Minibinder design against a halobacterial output domain from Halomarina

The surface that the binder covered was made of short helices and their connecting loops, with nonpolar side chains lying among several acidic ones. It belonged to a halobacterial output domain-containing protein from Halomarina, and the sequence used may be just one domain of that protein. All structures and outcomes here were computed, not measured in an assay.

Target sequence: MTETRPSVAVVEAIAREAGVSPLDLPPLYDAIDPDSLDRLLPQDGTAEMTFRYYGYEVTLSDASDVRVTAVECASDTTGRQVAVVD

Starting binder, 92 residues: SMKYEEIKKLLEEHREILREMGEERLAEKLRKLIEELEKNPSKETAYDVKIFLALYFAPKKSKSKRMKRLHRRLKRIRDRLIEIIEEILNSN

Backbone model:
């Protein structure tokens, strides 16, 4: 069993959240250099990185701790408002 | 099998196009991937090809007609690779 790279974990997490194949996404390289991501995260999980990819904000400290949140524009269509009035 | 040989040929063309585009770092990664595929034609290496395509096939906007043509050829190769890889990974 090989250890999952942070870059792979990101693509898989976004694909899962969006309900698509990883290959349906723009390549991760468009958002962040996958090699830099894999190299820069400390293996002891002491630091986090945050970036945007495919309409999500991604935060991770290692391959097992990837959090994704959909980021939506304020000018959404009828029936959906990004500006909070609730 | 014939599917793995087709993948290898497509990756070699992919690599050549990357070199023509000046993407030497990506071309070198692909060279190593082709070597792994030759040593171990299996679902594991087919998955590694899938990962390469998901991480590194970055569309770049280009003003050159030559670069646009190369990018279009690369996309066609990628689409064919995806078809073959999914067949391998979804089979038993």
């Amino acid at each position: 069993m090989t250890e999952t790279r942070p870059s792979v974990a990101v693509v898989e997490a976004i694909a899962r959240e969006a309900g698509v194949s990883p290959l349906d996404l723009p390549p991760l390289y468009d958002a962040i250099d996958p090699d830099s991501l894999d190299r820069l995260l400390p293996q002891d999980g002491t630091a986090e990185m945050t970036f945007r990819y495919y309409g999500y904000e991604v935060t991770l400290s290692d391959a097992s701790d990837v959090r994704v949140t959909a980021v939506e524009c304020a000018s959404d269509t009828t029936g959906r408002q990004v500006a909070v009035v609730d | 099998s014939m599917k793995y040989e087709e993948i290898k040929k497509l990756l070699e063309e992919h690599r050549e196009i990357l070199r023509e585009m000046g993407e030497e770092r990506l071309a070198e990664k692909l060279r190593k991937l082709i070597e792994e595929l030759e040593k171990n034609p299996s679902k594991e290496t087919a998955y590694d090809v899938k990962i390469f395509l998901a991480l590194y096939f970055a569309p770049k906007k280009s003003k050159s007609k030559r670069m646009k043509r190369l990018h279009r050829r690369l996309k066609r190769i990628r689409d064919r690779l995806i078809e073959i890889i999914e067949e391998i990974l979804n089979s038993n």

The binder met this surface with its second, third and fourth helices and the loop after the third. Every mutation was made in the binder, and each design was built on and compared with the current lead, initially the starting sequence.

1. Modeling suggested that, upon mutating Leu55 to Phe and Ile82 to Tyr, the binder lost much of its affinity. Leu55, in helix 3, had nestled against the target's Ser7, Leu28 and Pro34, while Ile82, in helix 4, lay against target Leu23. The variant could not be placed reliably. Either aromatic ring may have been too bulky for its site.

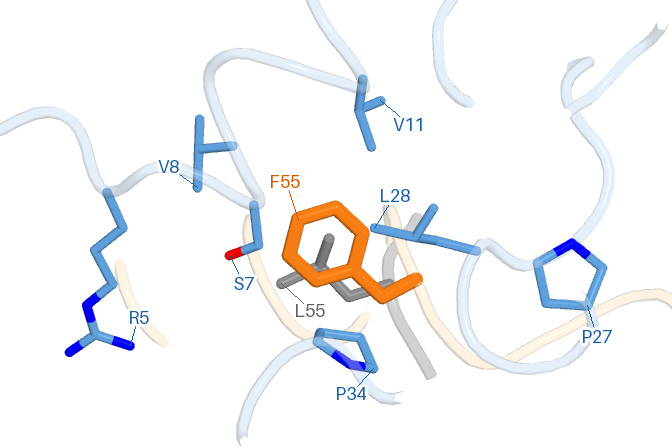
Leu55 to Phe near target Ser7, Leu28 and Pro34, with the old side chain gray, the new one orange and target residues blue. These views use one predicted model apiece and draw its polar contacts as dashes; the text follows the consensus of the predictions, so the two can differ.

2. The sequence containing Tyr56 to Ala was predicted to bind far more loosely. This loop tyrosine had hydrogen-bonded to the target's Arg5 and Asp35 and rested against Pro34 and Asp35. Alanine left no trustworthy complex, probably because a methyl group could not cover the same surface.

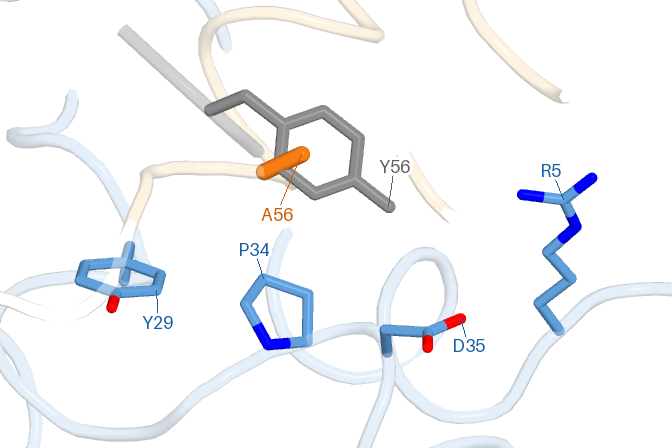
Tyr56 to Ala near target Arg5, Tyr29, Pro34 and Asp35.

3. Our model estimated that Leu26 to Gly with Glu86 to Asp diminished binding. Leu26, in helix 2, had only grazed target Tyr29, and position 86, in helix 4, made no lasting contact either way. Elsewhere, binder Ala58 replaced Phe57 against target Pro27, and hydrogen bonds to target Arg5 and Leu23 disappeared. Both new residues favor helices less, so the binder may have shifted.

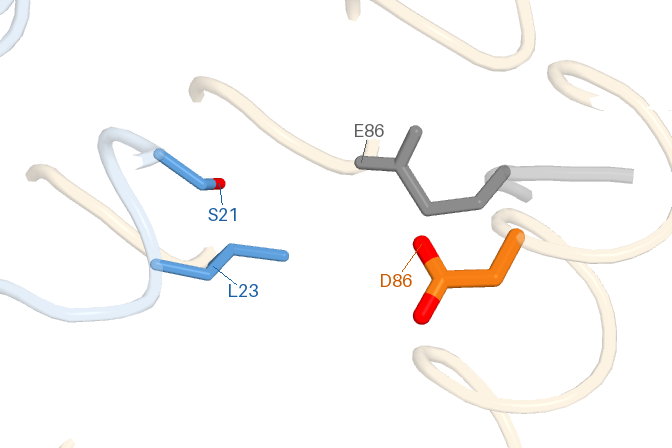
Glu86 to Asp near target Ser21 and Leu23.

4. For the binder in complex with the target, Ser91 to Asn was computed to be roughly affinity-neutral, and it was not kept. Neither residue at this position, in the binder's tail, made steady contact with the target.

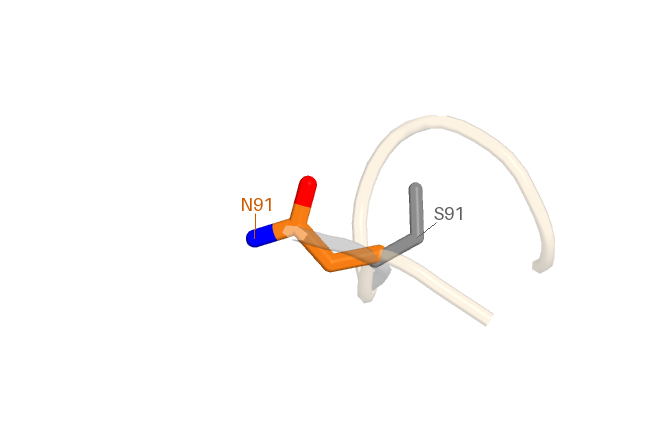
Ser91 to Asn, with the old binder laid onto the new pose and no target residue close enough to draw.

5. Once Leu55 was changed to Lys and Tyr56 to Phe, the binder was expected to grip more loosely than the current lead. Lys55 hydrogen-bonded to target Ser7 but gave up leucine's packing against Leu28. Phe56 lay against target Tyr29 and Pro34, without tyrosine's hydrogen bonds. Putting a charge in a largely nonpolar site may have been costly, though the mutations were not separated.

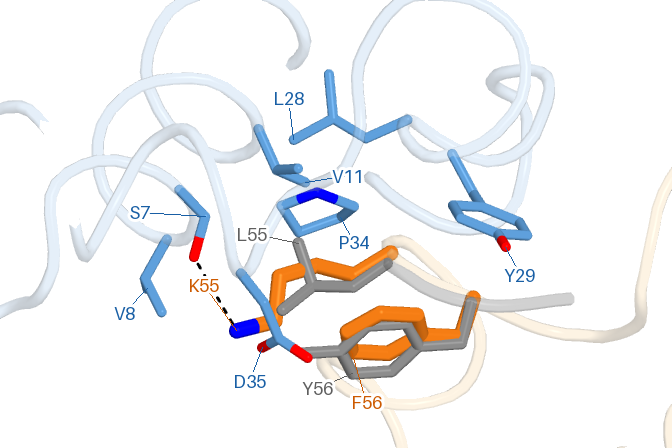
Leu55 to Lys and Tyr56 to Phe near target Ser7, Leu28, Tyr29 and Pro34.

6. Modeling suggested that, with Lys29 to Glu and Tyr56 to Phe, affinity fell sharply. The binder's Lys29, in helix 2, had formed a salt bridge with target Asp35, which also hydrogen-bonded to Tyr56. No dependable arrangement emerged. The pair removed both partners of that aspartate and plausibly added charge repulsion.

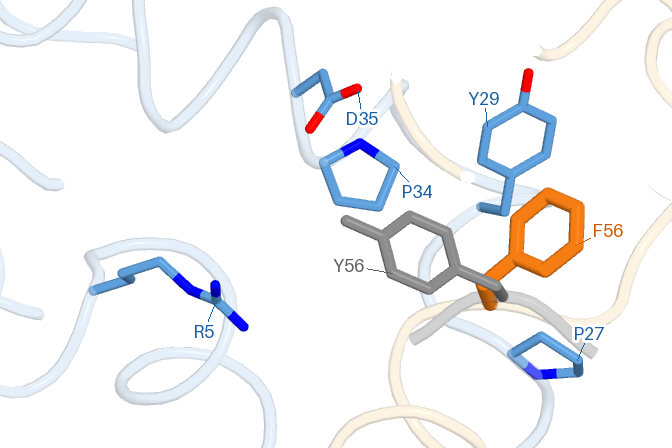
Tyr56 to Phe near target Arg5, Tyr29, Pro34 and Asp35.

7. The sequence containing Leu55 to Ile bound more loosely in the prediction. Isoleucine kept the backbone hydrogen bond to target Tyr29 but traded contact with Leu28 for Val8, and binder Tyr56 lost its bond to target Arg5. Since the two side chains are isomers, the site appeared to read shape as well as hydrophobicity.

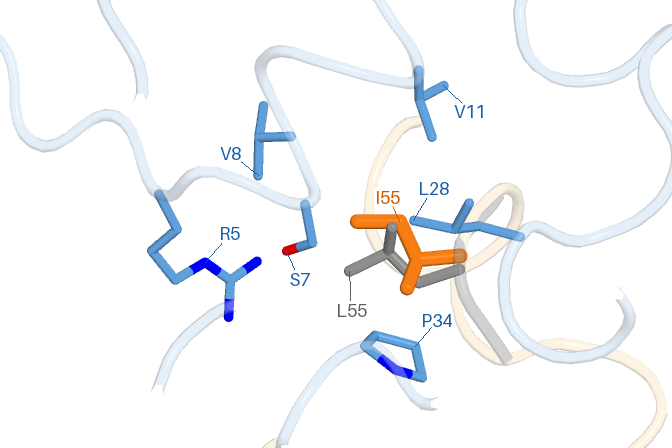
Leu55 to Ile near target Ser7, Val8, Leu28 and Pro34.

8. Our model estimated that Tyr47 to Leu with Ala54 to Pro greatly diminished binding. In helix 3, Tyr47 had hydrogen-bonded to target Glu12, while Ala54 touched Pro22 and made a backbone hydrogen bond with Leu28. The variant found no convincing position. Leucine lacks the hydroxyl, and proline may have distorted the helix where the two backbones met.

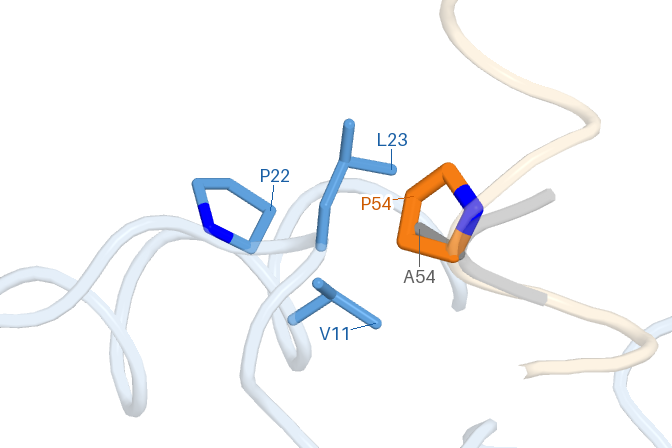
Ala54 to Pro near target Val11, Pro22 and Leu23.

9. In the modeled complex, Leu53 to Ser was an affinity-reducing change. Both side chains at this helix 3 position merely brushed target Leu23 and Pro27, yet binder Arg25 lost its salt bridges to target Asp33 and Asp35. Leucine may have helped hold the binder's helices in register.

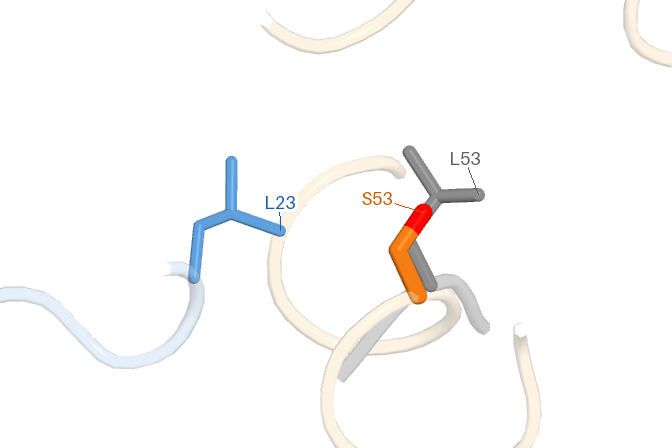
Leu53 to Ser near target Leu23.

10. Once Ala54 was changed to Met, the binder was predicted to grip more tightly, and this design became the current lead. Methionine preserved the contact with target Pro22 and the backbone bond to Leu28, and also reached Val11 and Leu23. Its long, flexible side chain apparently filled nonpolar space that alanine had left empty.

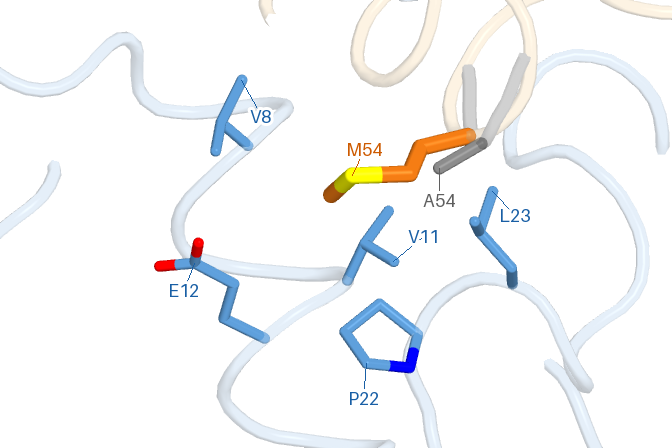
Ala54 to Met near target Val11, Pro22 and Leu23.

11. Modeling suggested that, upon mutating Tyr56 to Phe and Glu86 to Lys, the binder gained affinity, and both joined Met54 in the current lead. Phe56 gave up tyrosine's hydrogen bonds but lay against target Tyr29, Pro34 and Asp35. Whereas Glu86 had only skimmed the target, Lys86 leaned on Leu23 and formed a salt bridge with Asp24. Binder Arg78 moved from target Leu23 to Pro27, and Met54 lost touch with Leu23. The charge reversal suited this acidic edge, but neither mutation was tested alone.

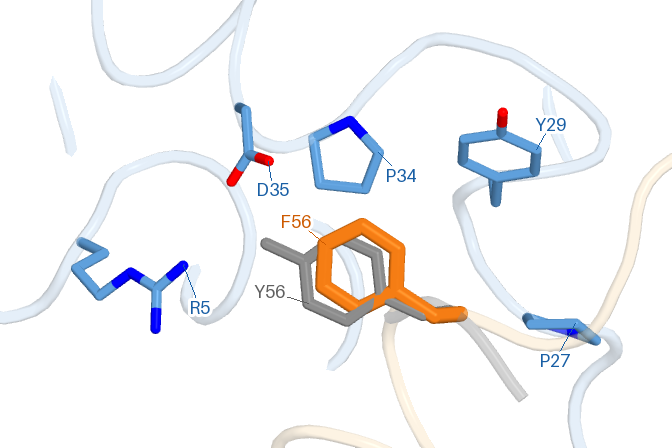
Tyr56 to Phe near target Tyr29, Pro34 and Asp35.

12. The sequence containing Arg25 to Ser and Met54 to Phe was computed to bind far more loosely. Serine, in helix 2, abandoned the salt bridges to target Asp33 and Asp35. Phe54 kept methionine's contacts and added target Leu23, while binder Lys86 slipped off that residue. The missing charge was a plausible cause, although the rigid ring may also have fitted poorly.

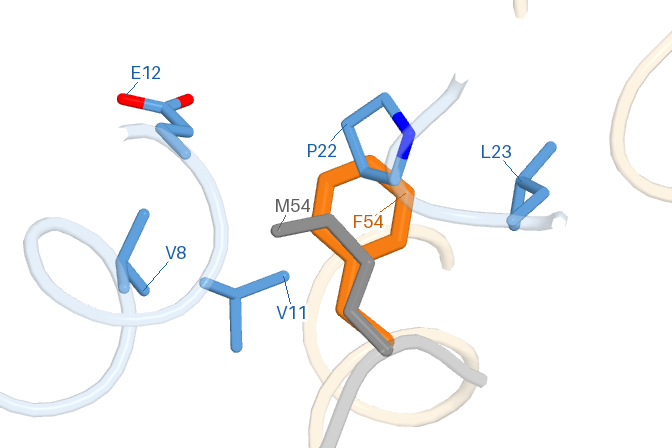
Met54 to Phe near target Val11, Pro22 and Leu23.

13. Our model estimated that Leu53 to Ile with Met54 to Asn strongly diminished binding. Ile53 sat more firmly against target Leu23, and Asn54 retained methionine's partners, Val11, Pro22 and Leu28. The contacts therefore did not explain the loss, though burying a polar amide among nonpolar groups could have contributed.

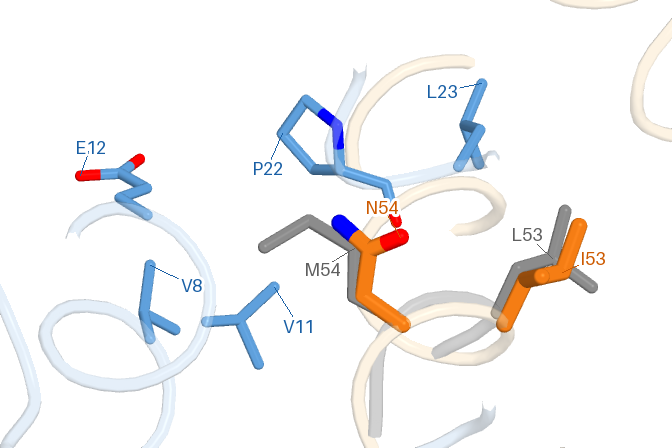
Met54 to Asn and Leu53 to Ile near target Val11, Pro22 and Leu23.

14. For the modeled complex, Met54 to Ala with Phe56 to Gln was a strongly affinity-reducing change. Alanine no longer reached target Val11, and glutamine only skirted the Tyr29, Pro34 and Asp35 surface that the ring had covered. New contacts elsewhere, including a restored hydrogen bond from binder Tyr47 to target Glu12, apparently could not make up for the lost packing.

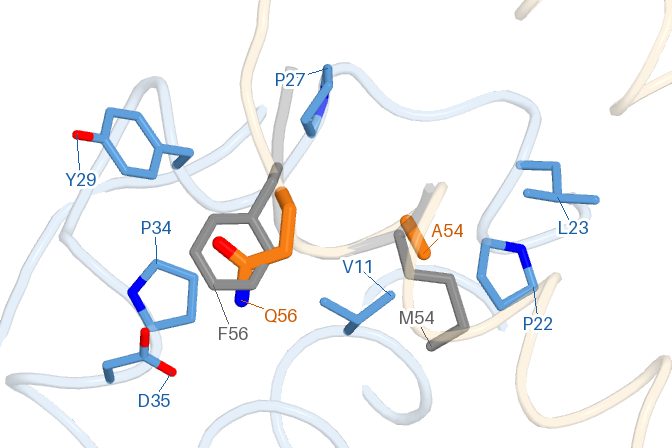
Met54 to Ala and Phe56 to Gln near target Val11, Pro22, Tyr29 and Pro34.

15. Once Ile82 was changed to Val, the binder was expected to grip about as tightly as the current lead, which stayed in place. Valine still met target Leu23, although binder Arg78 lost contact with Pro27. A slightly smaller nonpolar side chain seemed sufficient here.

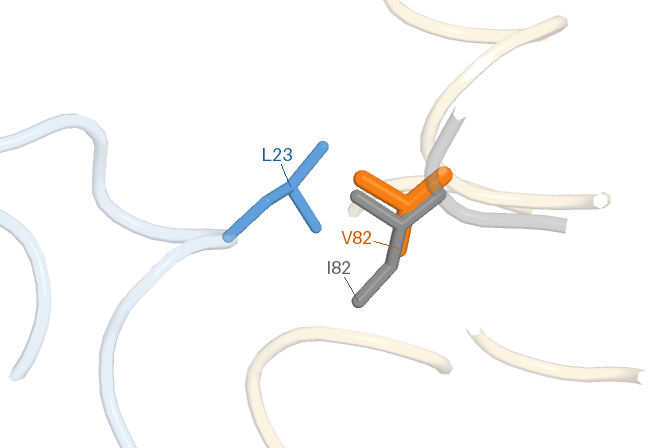
Ile82 to Val near target Leu23.

16. Modeling suggested that, with Lys50 to Met and Leu55 to Ser, the binder lost a great deal of affinity. Lys50, in helix 3, had lain along target Leu23, and Leu55 had filled the space among Ser7, Val8, Leu28 and Pro34. The variant's placement was uncertain. Serine probably left that space unfilled, but methionine's share of the loss was unknown.

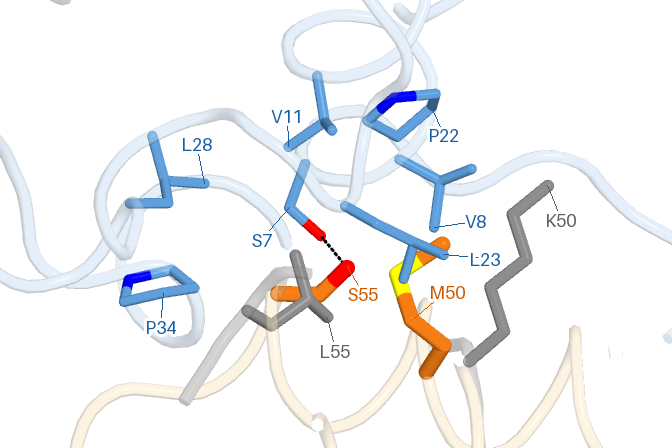
Leu55 to Ser and Lys50 to Met near target Ser7, Leu23, Leu28 and Pro34.

17. The sequence containing Leu53 to Met and Phe56 to Ile was predicted to bind much more loosely. Leu53 had been at the fringe of the interface, whereas Phe56 had covered target Tyr29, Pro34 and Asp35. No reliable complex resulted. Branched isoleucine may have been a poor substitute for a flat ring, or methionine may have disturbed the binder's own packing.

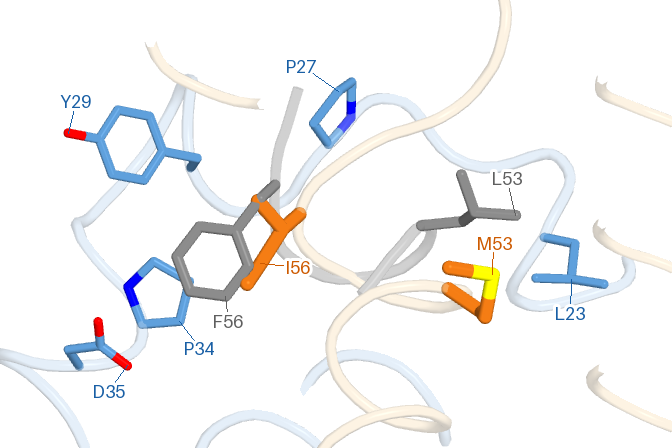
Phe56 to Ile and Leu53 to Met near target Leu23, Tyr29, Pro34 and Asp35.

18. Our model estimated that Ile7 to Val with Leu30 to Ala boosted binding, and both were carried into the current lead. Neither position, in helices 1 and 2 respectively, had steady target contact before or after. However, binder Arg25 gained a hydrogen bond to target Tyr29, Met54 regained Leu23, and Leu55 added a backbone bond to Leu28. The smaller side chains may have let the helices settle differently.

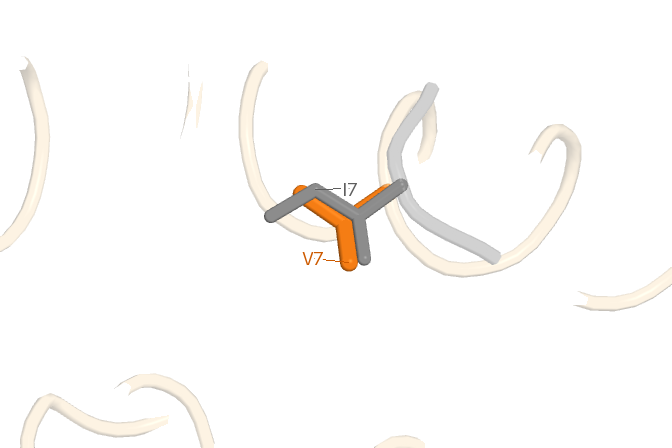
Ile7 to Val, with no target residue close enough to draw.

19. In the computed complex, Phe57 to Glu with Arg78 to Glu was a severely affinity-reducing change. Phe57, in the loop, and Arg78, in helix 4, had both rested against target Pro27. The variant had no well-defined placement, perhaps because it lost that packing and brought negative charge toward an acidic surface.

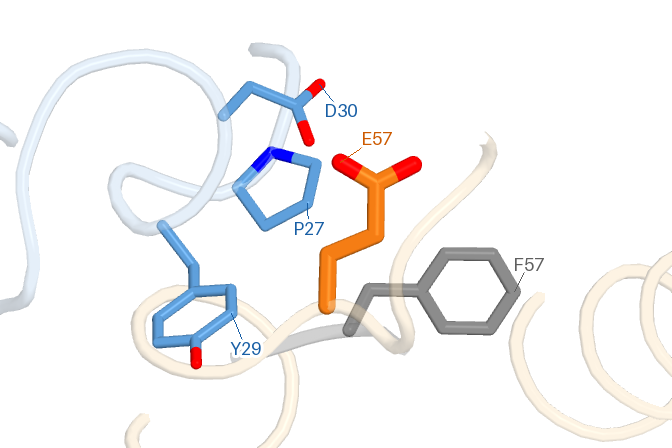
Phe57 to Glu near target Pro27, Tyr29 and Asp30, with the variant laid onto the earlier design's pose.

The best design overall was design 18, carrying Ile7 to Val, Leu30 to Ala, Ala54 to Met, Tyr56 to Phe and Glu86 to Lys. Its interface was modeled with confidence, and its predicted binding was far better than that of the starting binder.

Final sequence: SMKYEEVKKLLEEHREILREMGEERLAEKARKLIEELEKNPSKETAYDVKIFLMLFFAPKKSKSKRMKRLHRRLKRIRDRLIEIIKEILNSN

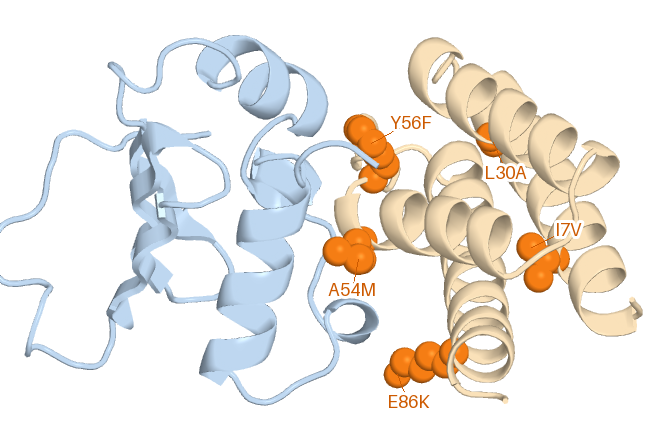
The whole final complex, with the target pale blue, the binder pale orange and side chains that differ from the start as orange spheres.

The predictions favored a nonpolar center on binder positions 54 to 56, with backbone hydrogen bonds to target Leu28 and Tyr29. Position 54 did best with a long, flexible methionine reaching target Val11, Pro22 and Leu23. Position 55 preferred leucine, even over isoleucine, and position 56 suited an aromatic ring against target Tyr29 and Pro34. Around this center, binder Ile51 covered target Val8, Phe57 and Arg78 covered Pro27, and Lys50 and Ile82 covered Leu23, with valine also tolerated at 82.

At the rim, the predictions favored positive charge: binder Arg25 facing target Asp33 and Asp35, Lys29 facing Asp35, and Lys86 facing Asp24. Smaller residues at binder positions 7 and 30 helped as a pair, apparently indirectly. The models disfavored serine at 53 and alanine at 56. On the weaker evidence of paired mutations, they also argued against proline at 54, polar side chains at 54 to 56, and removing positive or adding negative charge opposite the target's aspartates.